# Antibody variants against 30S ribosomal protein S7

Target, 30S ribosomal protein S7 from Eustigmatophyceae: MKNCKKKAQYLTRKFINHLMLDGKKQKAEKIFVESLNLIYEKEKKDCLTVFFRALENSKPLVEIRSIRRGGATYQVPIPIHENRSLSLAIKWLINAARKKGSFTAFNLSITLLKASKNQGDCIKKREAIHKVALKNRSFVHFRRF

Starting antibody Fv: VH: QVQLQESGPGLVKPSETLSLTCTVSGFSNDNPSLHWVRQAPGKGLEWLGVIYHGTSTYYNTPFTSRLTISVDTSKNQFSLKLSSVTAADTAVYYCARQEFRALSHWGQGTLVTVSS VL: EIVLTQSPDFQSVTPKEKVTITCRASQSVGMSLHWYQQKPDQSPKLLIKHAFFLESGIPSRFSGSGSGTDFTLTINSLEAEDAATYYCQQWYGESLTFGQGTKLEIK

In silico complex, binder last:
């Protein structure tokens, strides 16, 4: 594929677009780049590898749909589409970084680094959804009706 | 309908570098993450590493000093190089396409024998 | 590193019987547990992803269950073509690992 490096740019651009508030793309880009620089300076690691691992670790494998059947509502596990799973992971990472009070490149860098190690609030949120899916696995056949 | 095919020399001498390529055909518009996995004769599966979307790599710990995974974008080829090989590196080598956290598509595998 | 231990290592089974293979993880992997079938001289084939979702094209006699550290693969009515080696695989953390395999033979 001639577009290997363009896929990496796509993922970073998608993240920056979710990070952006009120159309302030340049501000979001600055925060993102500075967060990656902080990861590199602190850990001496390839910052893009940390970013990709943070995304992969934060992606849910399933989602839960409420389905009505016979007058009752069931929480049905469904396989999640790749694009939606990625969008959720990005939103969760950004939300976790923003809950630190003031949103800074430092807080984003810590959030990304924790997620790359399979730790932090994004991972806990993913695991909570996965627990619900496992608990309700017997209802998978309701999706087909 | 992505298809994966491994190729390379079947025999490598000890202490030399094992070099393999994985050719991807039946193109997808995606640039997937690709993995290398090996299997010694009569043994189980052993994960070697991944290249994320053709850019960043992560290697299984025992191989971090000897393994290189790379991409030649001009030929749609993914490569594996394993340096300083010994008889313990004799195995069938597979490339595989990642979907989420599973390996959904596998090549046919290629046997590499390390022998003097 | 998360170690996956399968049981049994080997099982000889009569056609049409129910077969259960277990995979135990050394620590929780949530639902990041997948099952593969490998026939002699063939590549592994994904059977079940995310603990219990059957991959497209796989017969409904295959099912998966379990969570956390204990998982099972079940074949409800064994066919002769199901003679193979079966592997579980996890990727919860940094490293992807496989179980040691379970070989099924037909009596």
């Amino acid at each position: 594929m001639k577009n290997c490096k363009k896929k990496a740019q796509y993922l970073t651009r998608k993240f920056i677009n979710h990070l952006m508030l009120d159309g302030k793309k340049q501000k979001a880009e600055k925060i993102f780049v500075e967060s990656l620089n902080l990861i590199y300076e602190k850990e001496k690691k390839d910052c893009l590898t940390v970013f990709f691992r943070a995304l992969e670790n934060s992606k849910p494998l399933v989602e839960i749909r409420s389905i009505r059947r016979g007058g009752a509502t069931y929480q049905v596990p469904i396989p999640i589409h790749e694009n939606r799973s990625l969008s959720l992971a990005i939103k969760w990472l950004i939300n976790a970084a923003r809950k630190k009070g003031s949103f800074t490149a430092f807080n984003l860098s810590i959030t990304l680094l924790k997620a790359s190690k399979n730790q932090g609030d994004c991972i806990k949120k993913r695991e909570a959804i996965h627990k619900v899916a496992l608990k309700n696995r017997s209802f998978v056949h309701f999706r087909r009706f | 309908q992505v298809q994966l095919q491994e190729s390379g020399p079947g025999l490598v001498k000890p202490s030399e570098t094992l070099s393999l390529t994985c050719t991807v055909s039946g193109f997808s518009n995606d640039n997937p993450s690709l993995h290398w996995v090996r299997q010694a004769p009569g043994k189980g599966l052993e994960w070697l590493g991944v290249i994320y979307h053709g850019t960043s790599t992560y290697y299984n710990t025992p191989f971090t000093s000897r393994l290189t995974i790379s991409v030649d974008t001009s030929k749609n080829q993914f490569s594996l190089k394993l340096s300083s090989v010994t008889a313990a590196d004799t195995a069938v080598y597979y490339c595989a396409r990642q979907e989420f956290r599973a390996l959904s598509h596998w090549g046919q595998g290629t046997l590499v024998t390390v022998s003097s | 590193e998360i170690v996956l231990t399968q049981s049994p290592d080997f099982q000889s089974v009569t056609p049409k019987e129910k077969v259960t293979i277990t995979c135990r993880a050394s620590q929780s992997v949530g639902m990041s547990l997948h099952w593969y079938q490998q026939k002699p001289d063939q590549s592994p084939k994904l059977l079940i992803k995310h603990a219990f979702f059957l991959e497209s094209g796989i017969p409904s006699r295959f099912s998966g269950s379990g969570s956390g550290t204990d998982f099972t693969l079940t074949i409800n009515s064994l066919e002769a073509e199901d003679a193979a080696t079966y592997y579980c695989q996890q990727w919860y953390g940094e490293s992807l690992t496989f179980g040691q395999g379970t070989k099924l033979e037909i009596k």

Initially, VH CDR-H2 faces the target helix bearing T49, F52, R53 and E56, while CDR-H3 reaches target L61. VL meets target L61, V62, N118 and the helix around H130 and L134. Numbering is sequential along each chain and follows no antibody scheme.

All structures and binding effects here are computed, with no experimental measurements behind them. Each variant is made from and compared with the current lead, at first the starting design.

## VH Y52D + VL F53Y

Q: VH Y52 lies against target F52, R53 and E56, hydrogen-bonding to R53. VL F53 covers a nonpolar target patch including V62 and P77. What follows from making both more polar?

A: Predicted binding is greatly reduced, and no reliable binding arrangement emerges. Losing the VH ring or burying a new VL hydroxyl could be responsible.

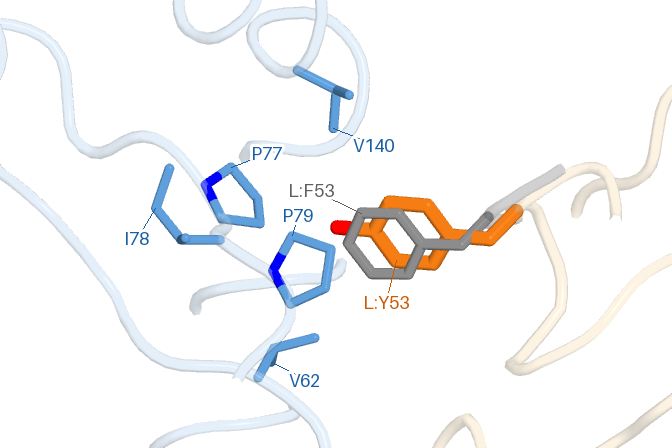
VL F53Y near target V62, P77 and V140, with the old side chain gray, the new one orange and target residues blue. In every panel, a dashed line is a polar contact in that particular model; some don't hold up in repeat predictions, and the text doesn't count them.

## VH H53N + VH T55V

Q: VH H53 contacts target K7 and L11, while VH T55 grazes target C4, A8 and F52. How do these replacements fare?

A: Predicted affinity is lower. Valine settles against target C4 and F52, but asparagine only brushes the target, suggesting that the lost ring outweighs the gain.

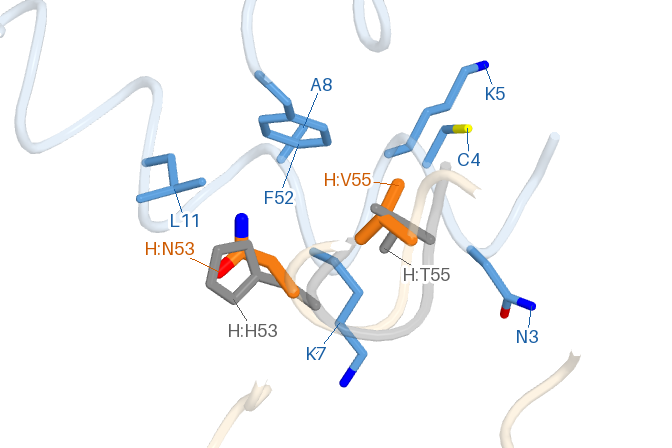
VH H53N + VH T55V near target C4, K7, L11 and F52.

## VH Y58E + VL Y92F

Q: VH Y58 rests on target R53. In CDR-L3, Y92 touches target N118 and E127. What happens without these tyrosines?

A: Predicted binding is greatly improved, and this becomes the current lead. In a shifted pose, glutamate touches target T49 and forms a salt bridge with R53, while phenylalanine keeps a backbone hydrogen bond to target N118. Charge pairing plausibly helps, though neither replacement is tested alone here.

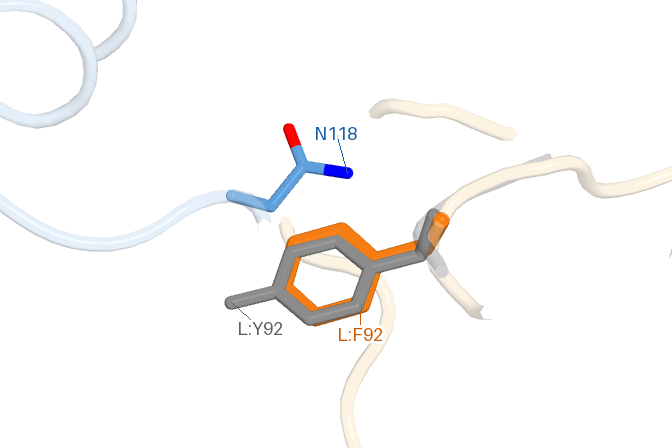
VL Y92F beside target N118, with the old binder overlaid on the new pose.

## VH H53N + VH E58Y

Q: VH H53 now touches target L11 and F52, and VH E58 pairs with target R53. What if asparagine accompanies a return to tyrosine?

A: The variant is far inferior by the score and cannot be placed with confidence. Both the missing histidine and the missing charge may contribute.

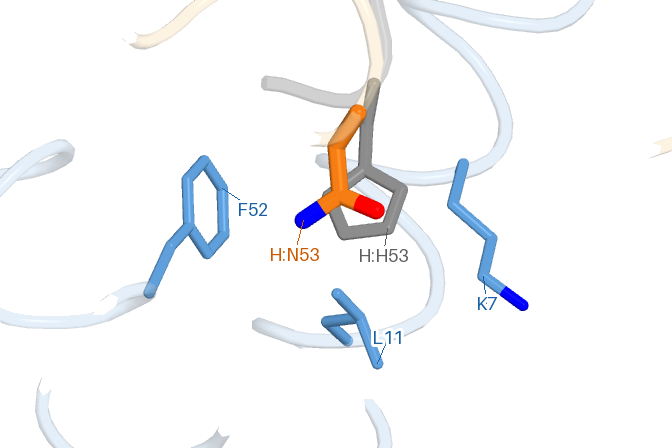
VH H53N near target K7, L11 and F52.

## VH E58K

Q: VH E58 meets target T49 and R53. What does reversing its charge do?

A: Lysine is predicted to destabilize the complex severely, leaving no dependable pose. Repulsion from target R53 is a likely cause.

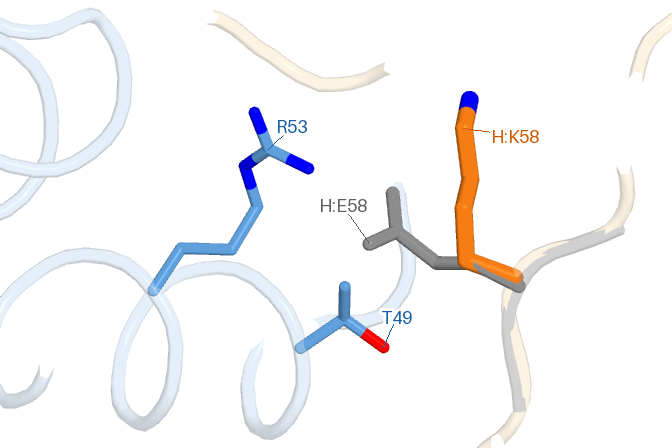
VH E58K near target T49 and R53, overlaid on the earlier design's pose.

## VH S56K + VH F100I

Q: VH S56 hydrogen-bonds to target T49, and F100 in CDR-H3 contacts target K59, L61 and S85. How do lysine and isoleucine compare?

A: Together they are predicted to be harmful. Lysine gains a salt bridge to target D46 and isoleucine meets target L61 and E82, but the pose moves, separating VH H53 from target F52 and VH E58 from target T49. Those losses may outweigh the new bridge.

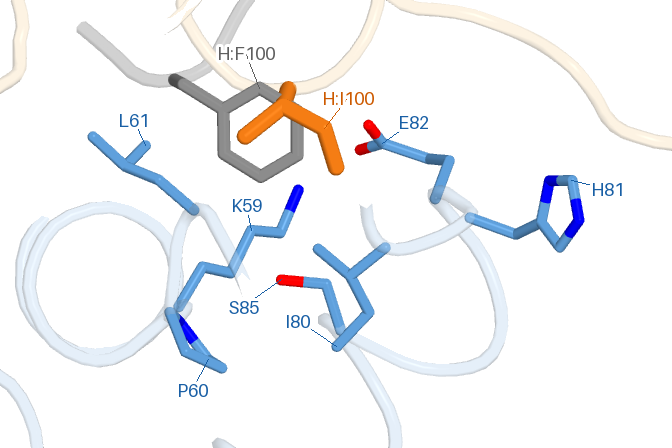
VH F100I among target K59, L61, E82 and S85.

## VH D30S + VL F52L

Q: D30 in CDR-H1 forms a salt bridge with target K7, and F52 in CDR-L2 covers target A133 and L134. What do smaller residues do?

A: Predicted affinity is much lower. The binder shifts, serine makes no lasting contact, and leucine touches target L134 and R137. Losing the bridge, the aromatic surface or both could explain this.

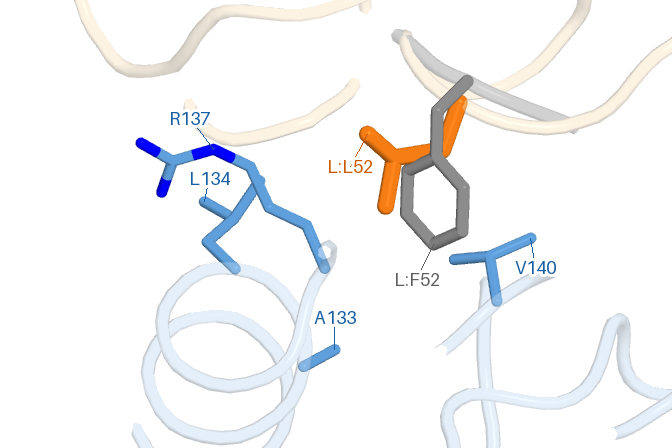
VL F52L near target A133, L134 and R137, with the old binder overlaid on the new pose.

## VH D30Y + VH E58D

Q: VH D30 and E58 pair with target K7 and R53, respectively. What if one turns aromatic and the other shortens?

A: Predicted binding is essentially unchanged, so the current lead stays. Tyrosine finds target Y10, while aspartate only skims target T49 and R53. The retained negative charge may suffice, or the new ring contact may offset a loss.

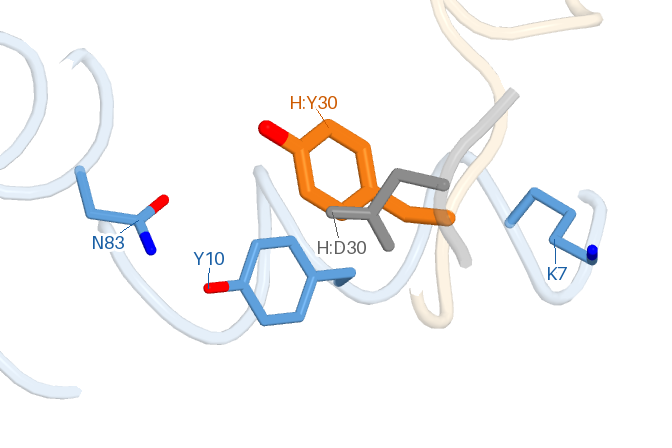
VH D30Y near target K7, Y10 and N83.

## VH E58N

Q: How does a neutral amide compare with VH E58 against target T49 and R53?

A: It is far inferior by the score. Asparagine hydrogen-bonds to target R53 in an altered pose, without a salt bridge. Alongside the lysine and aspartate variants, this suggests a preference for negative charge.

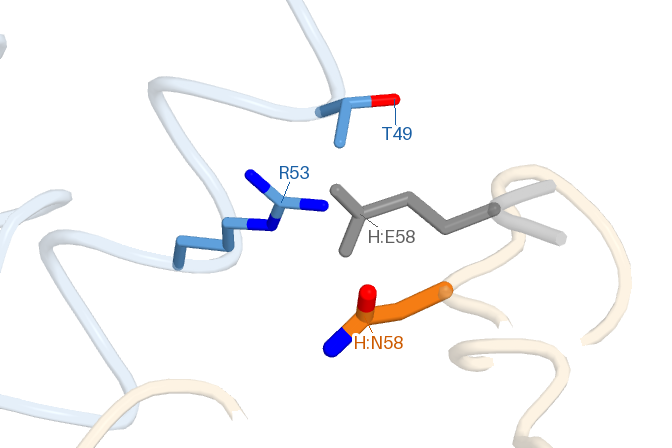
VH E58N beside target T49 and R53.

## VL F92W

Q: VL F92 meets target N118 through packing and a backbone hydrogen bond. What does a larger ring do?

A: Predicted affinity is higher, and tryptophan joins the current lead. It keeps those contacts and reaches target I123 and E127, so broader coverage probably explains the gain.

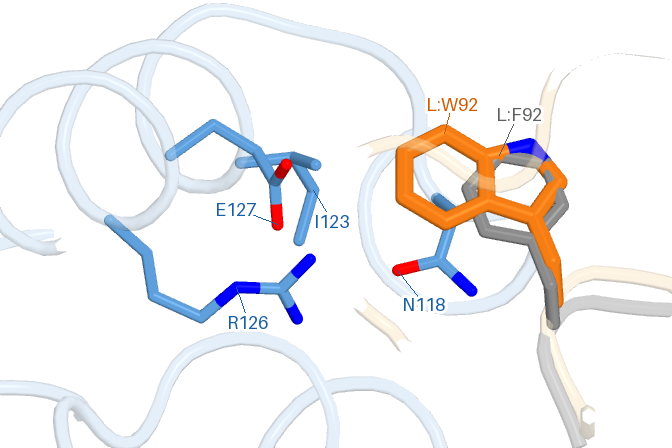
VL F92W among target N118, I123, R126 and E127.

## VH Y52I

Q: VH Y52 now spans target T49, F52 and R53. How does a branched aliphatic residue fare?

A: Predicted binding is reduced. Isoleucine keeps only the contact with target F52, apparently lacking the ring's reach.

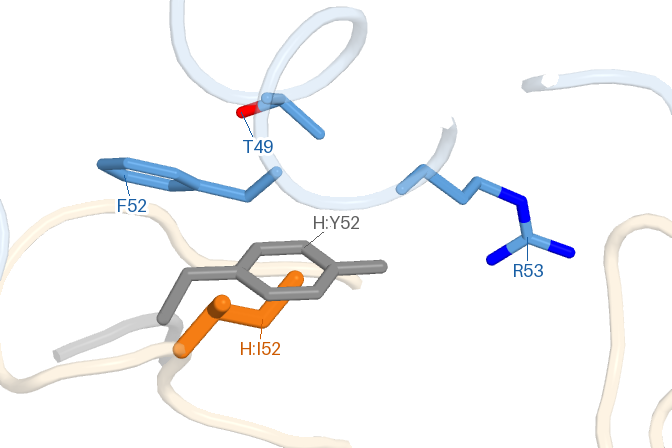
VH Y52I near target T49, F52 and R53.

## VH Y52F + VL W91L

Q: VH Y52 touches target T49, F52 and R53, while W91 in CDR-L3 grazes target R53 and N118. What does trimming both do?

A: The pair is predicted to be very harmful. Phenylalanine loses target F52, and leucine merely brushes target N118. These modest contact changes do not readily explain so large a drop.

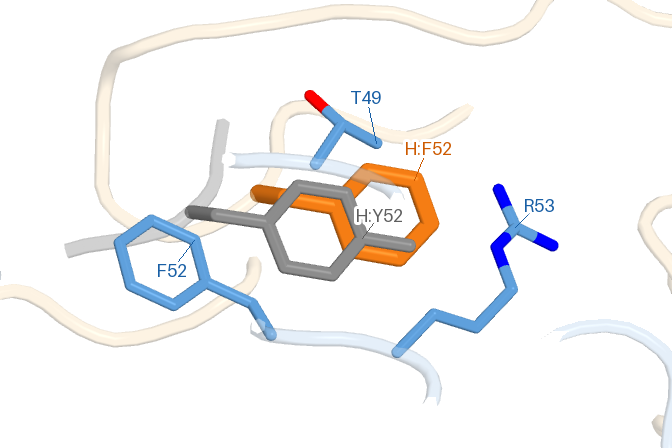
VH Y52F near target T49, F52 and R53.

## VH Q98N

Q: Q98 in CDR-H3 makes marginal contact with target E56. What happens when it is shortened?

A: Predicted affinity is lower, even though asparagine hydrogen-bonds to target E56. VL F53 loses target H130, but the contacts offer no clear explanation.

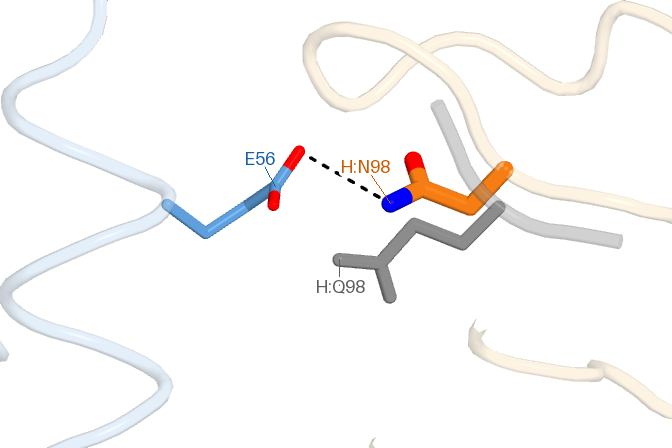
VH Q98N beside target E56.

## VH S56Y + VL W92L

Q: VH S56 sits against target D46 and T49, and VL W92 covers target N118, I123 and E127. What if the first grows and the second shrinks?

A: The variant is predicted to destabilize the complex greatly, and its placement is uncertain. Crowding by tyrosine and lost tryptophan packing are both plausible causes.

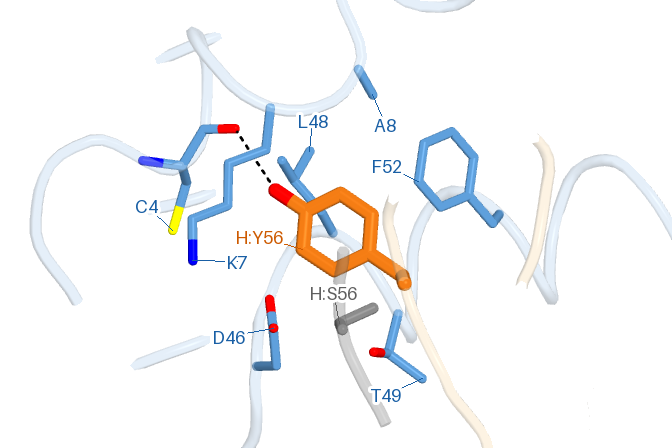
VH S56Y near target D46, L48, T49 and F52.

## VH F100Y

Q: VH F100 contacts target K59, L61 and S85, with a backbone hydrogen bond to target E56. Does adding a hydroxyl matter?

A: It is predicted to be harmless, but is not carried forward. The hydrogen bond disappears while the packing persists, suggesting that the ring matters more.

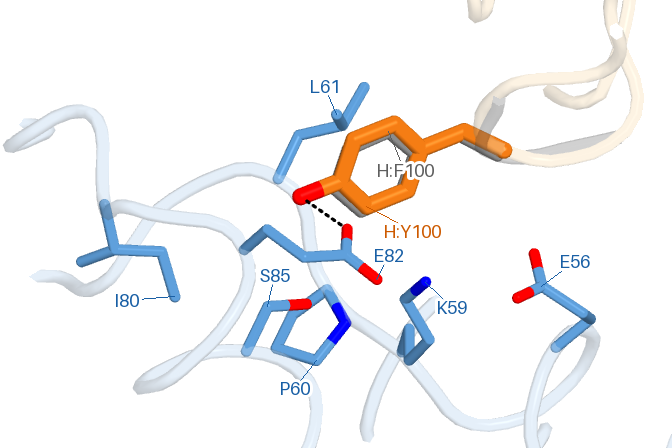
VH F100Y among target E56, K59, L61 and S85.

## VH T57N

Q: T57 in CDR-H2 scarcely reaches target T49. What does asparagine change?

A: Predicted binding is about the same, and threonine stays. Asparagine is equally peripheral, which probably explains the tolerance.

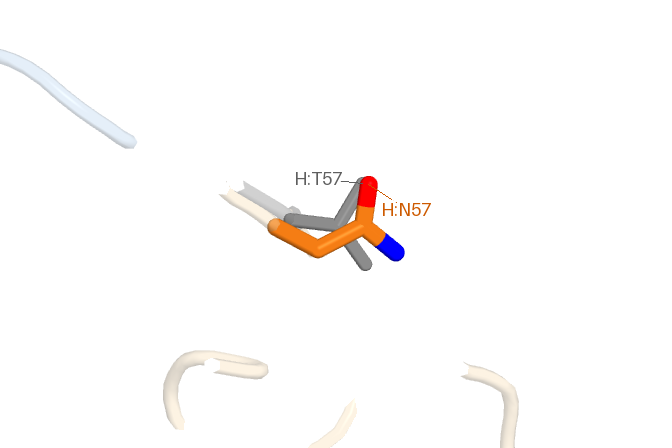
VH T57N, with no target residue close enough to draw.

## VH E99S + VH R101N

Q: In CDR-H3, E99 grazes target E56. VH R101 contacts target E56 and N57 and lies near the positive target R53. What does removing both VH charges do?

A: The variant is superior by the score and becomes the current lead. Serine lightly touches target E56 and E82; asparagine hydrogen-bonds to target N57 and makes a backbone hydrogen bond with E56. Relief of like-charge repulsion may help, though neither replacement is isolated. VH E58 loses its bridge to target R53 and pairs with target K45.

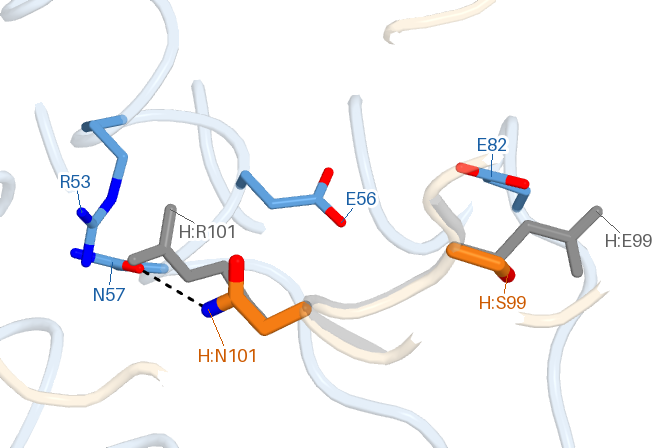
VH E99S + VH R101N near target R53, E56, N57 and E82.

## What this target wants

The best design overall carries VH Y58E + VH E99S + VH R101N + VL Y92W. Its predicted binding is greatly improved over the start, with a confidently modelled interface.

Final sequence: VH: QVQLQESGPGLVKPSETLSLTCTVSGFSNDNPSLHWVRQAPGKGLEWLGVIYHGTSTEYNTPFTSRLTISVDTSKNQFSLKLSSVTAADTAVYYCARQSFNALSHWGQGTLVTVSS VL: EIVLTQSPDFQSVTPKEKVTITCRASQSVGMSLHWYQQKPDQSPKLLIKHAFFLESGIPSRFSGSGSGTDFTLTINSLEAEDAATYYCQQWWGESLTFGQGTKLEIK

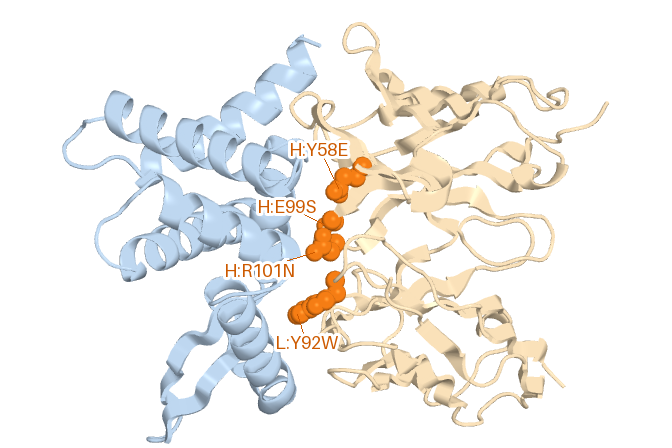
The final complex, with the target pale blue, the binder pale orange and side chains that differ from the start as orange spheres.

In CDR-H2, the predictions favor tyrosine at VH 52 and an acid at VH 58, near target K45 and R53. Paired replacements also suggest keeping VH H53 and the small S56. In CDR-H3, they favor glutamine at VH 98, an aromatic ring at VH 100 against target L61, and the neutral polar pair VH S99 and N101.

In VL, tryptophan is favored at 92, spanning target N118, I123 and E127. VL W91, F52 and F53 supply further aromatic contact, although each is changed only alongside another residue.

The predictions argue against lysine or asparagine at VH 58, against shrinking the interface aromatics and, more tentatively, against bulk at VH 56 or like charges facing target R53 and E56.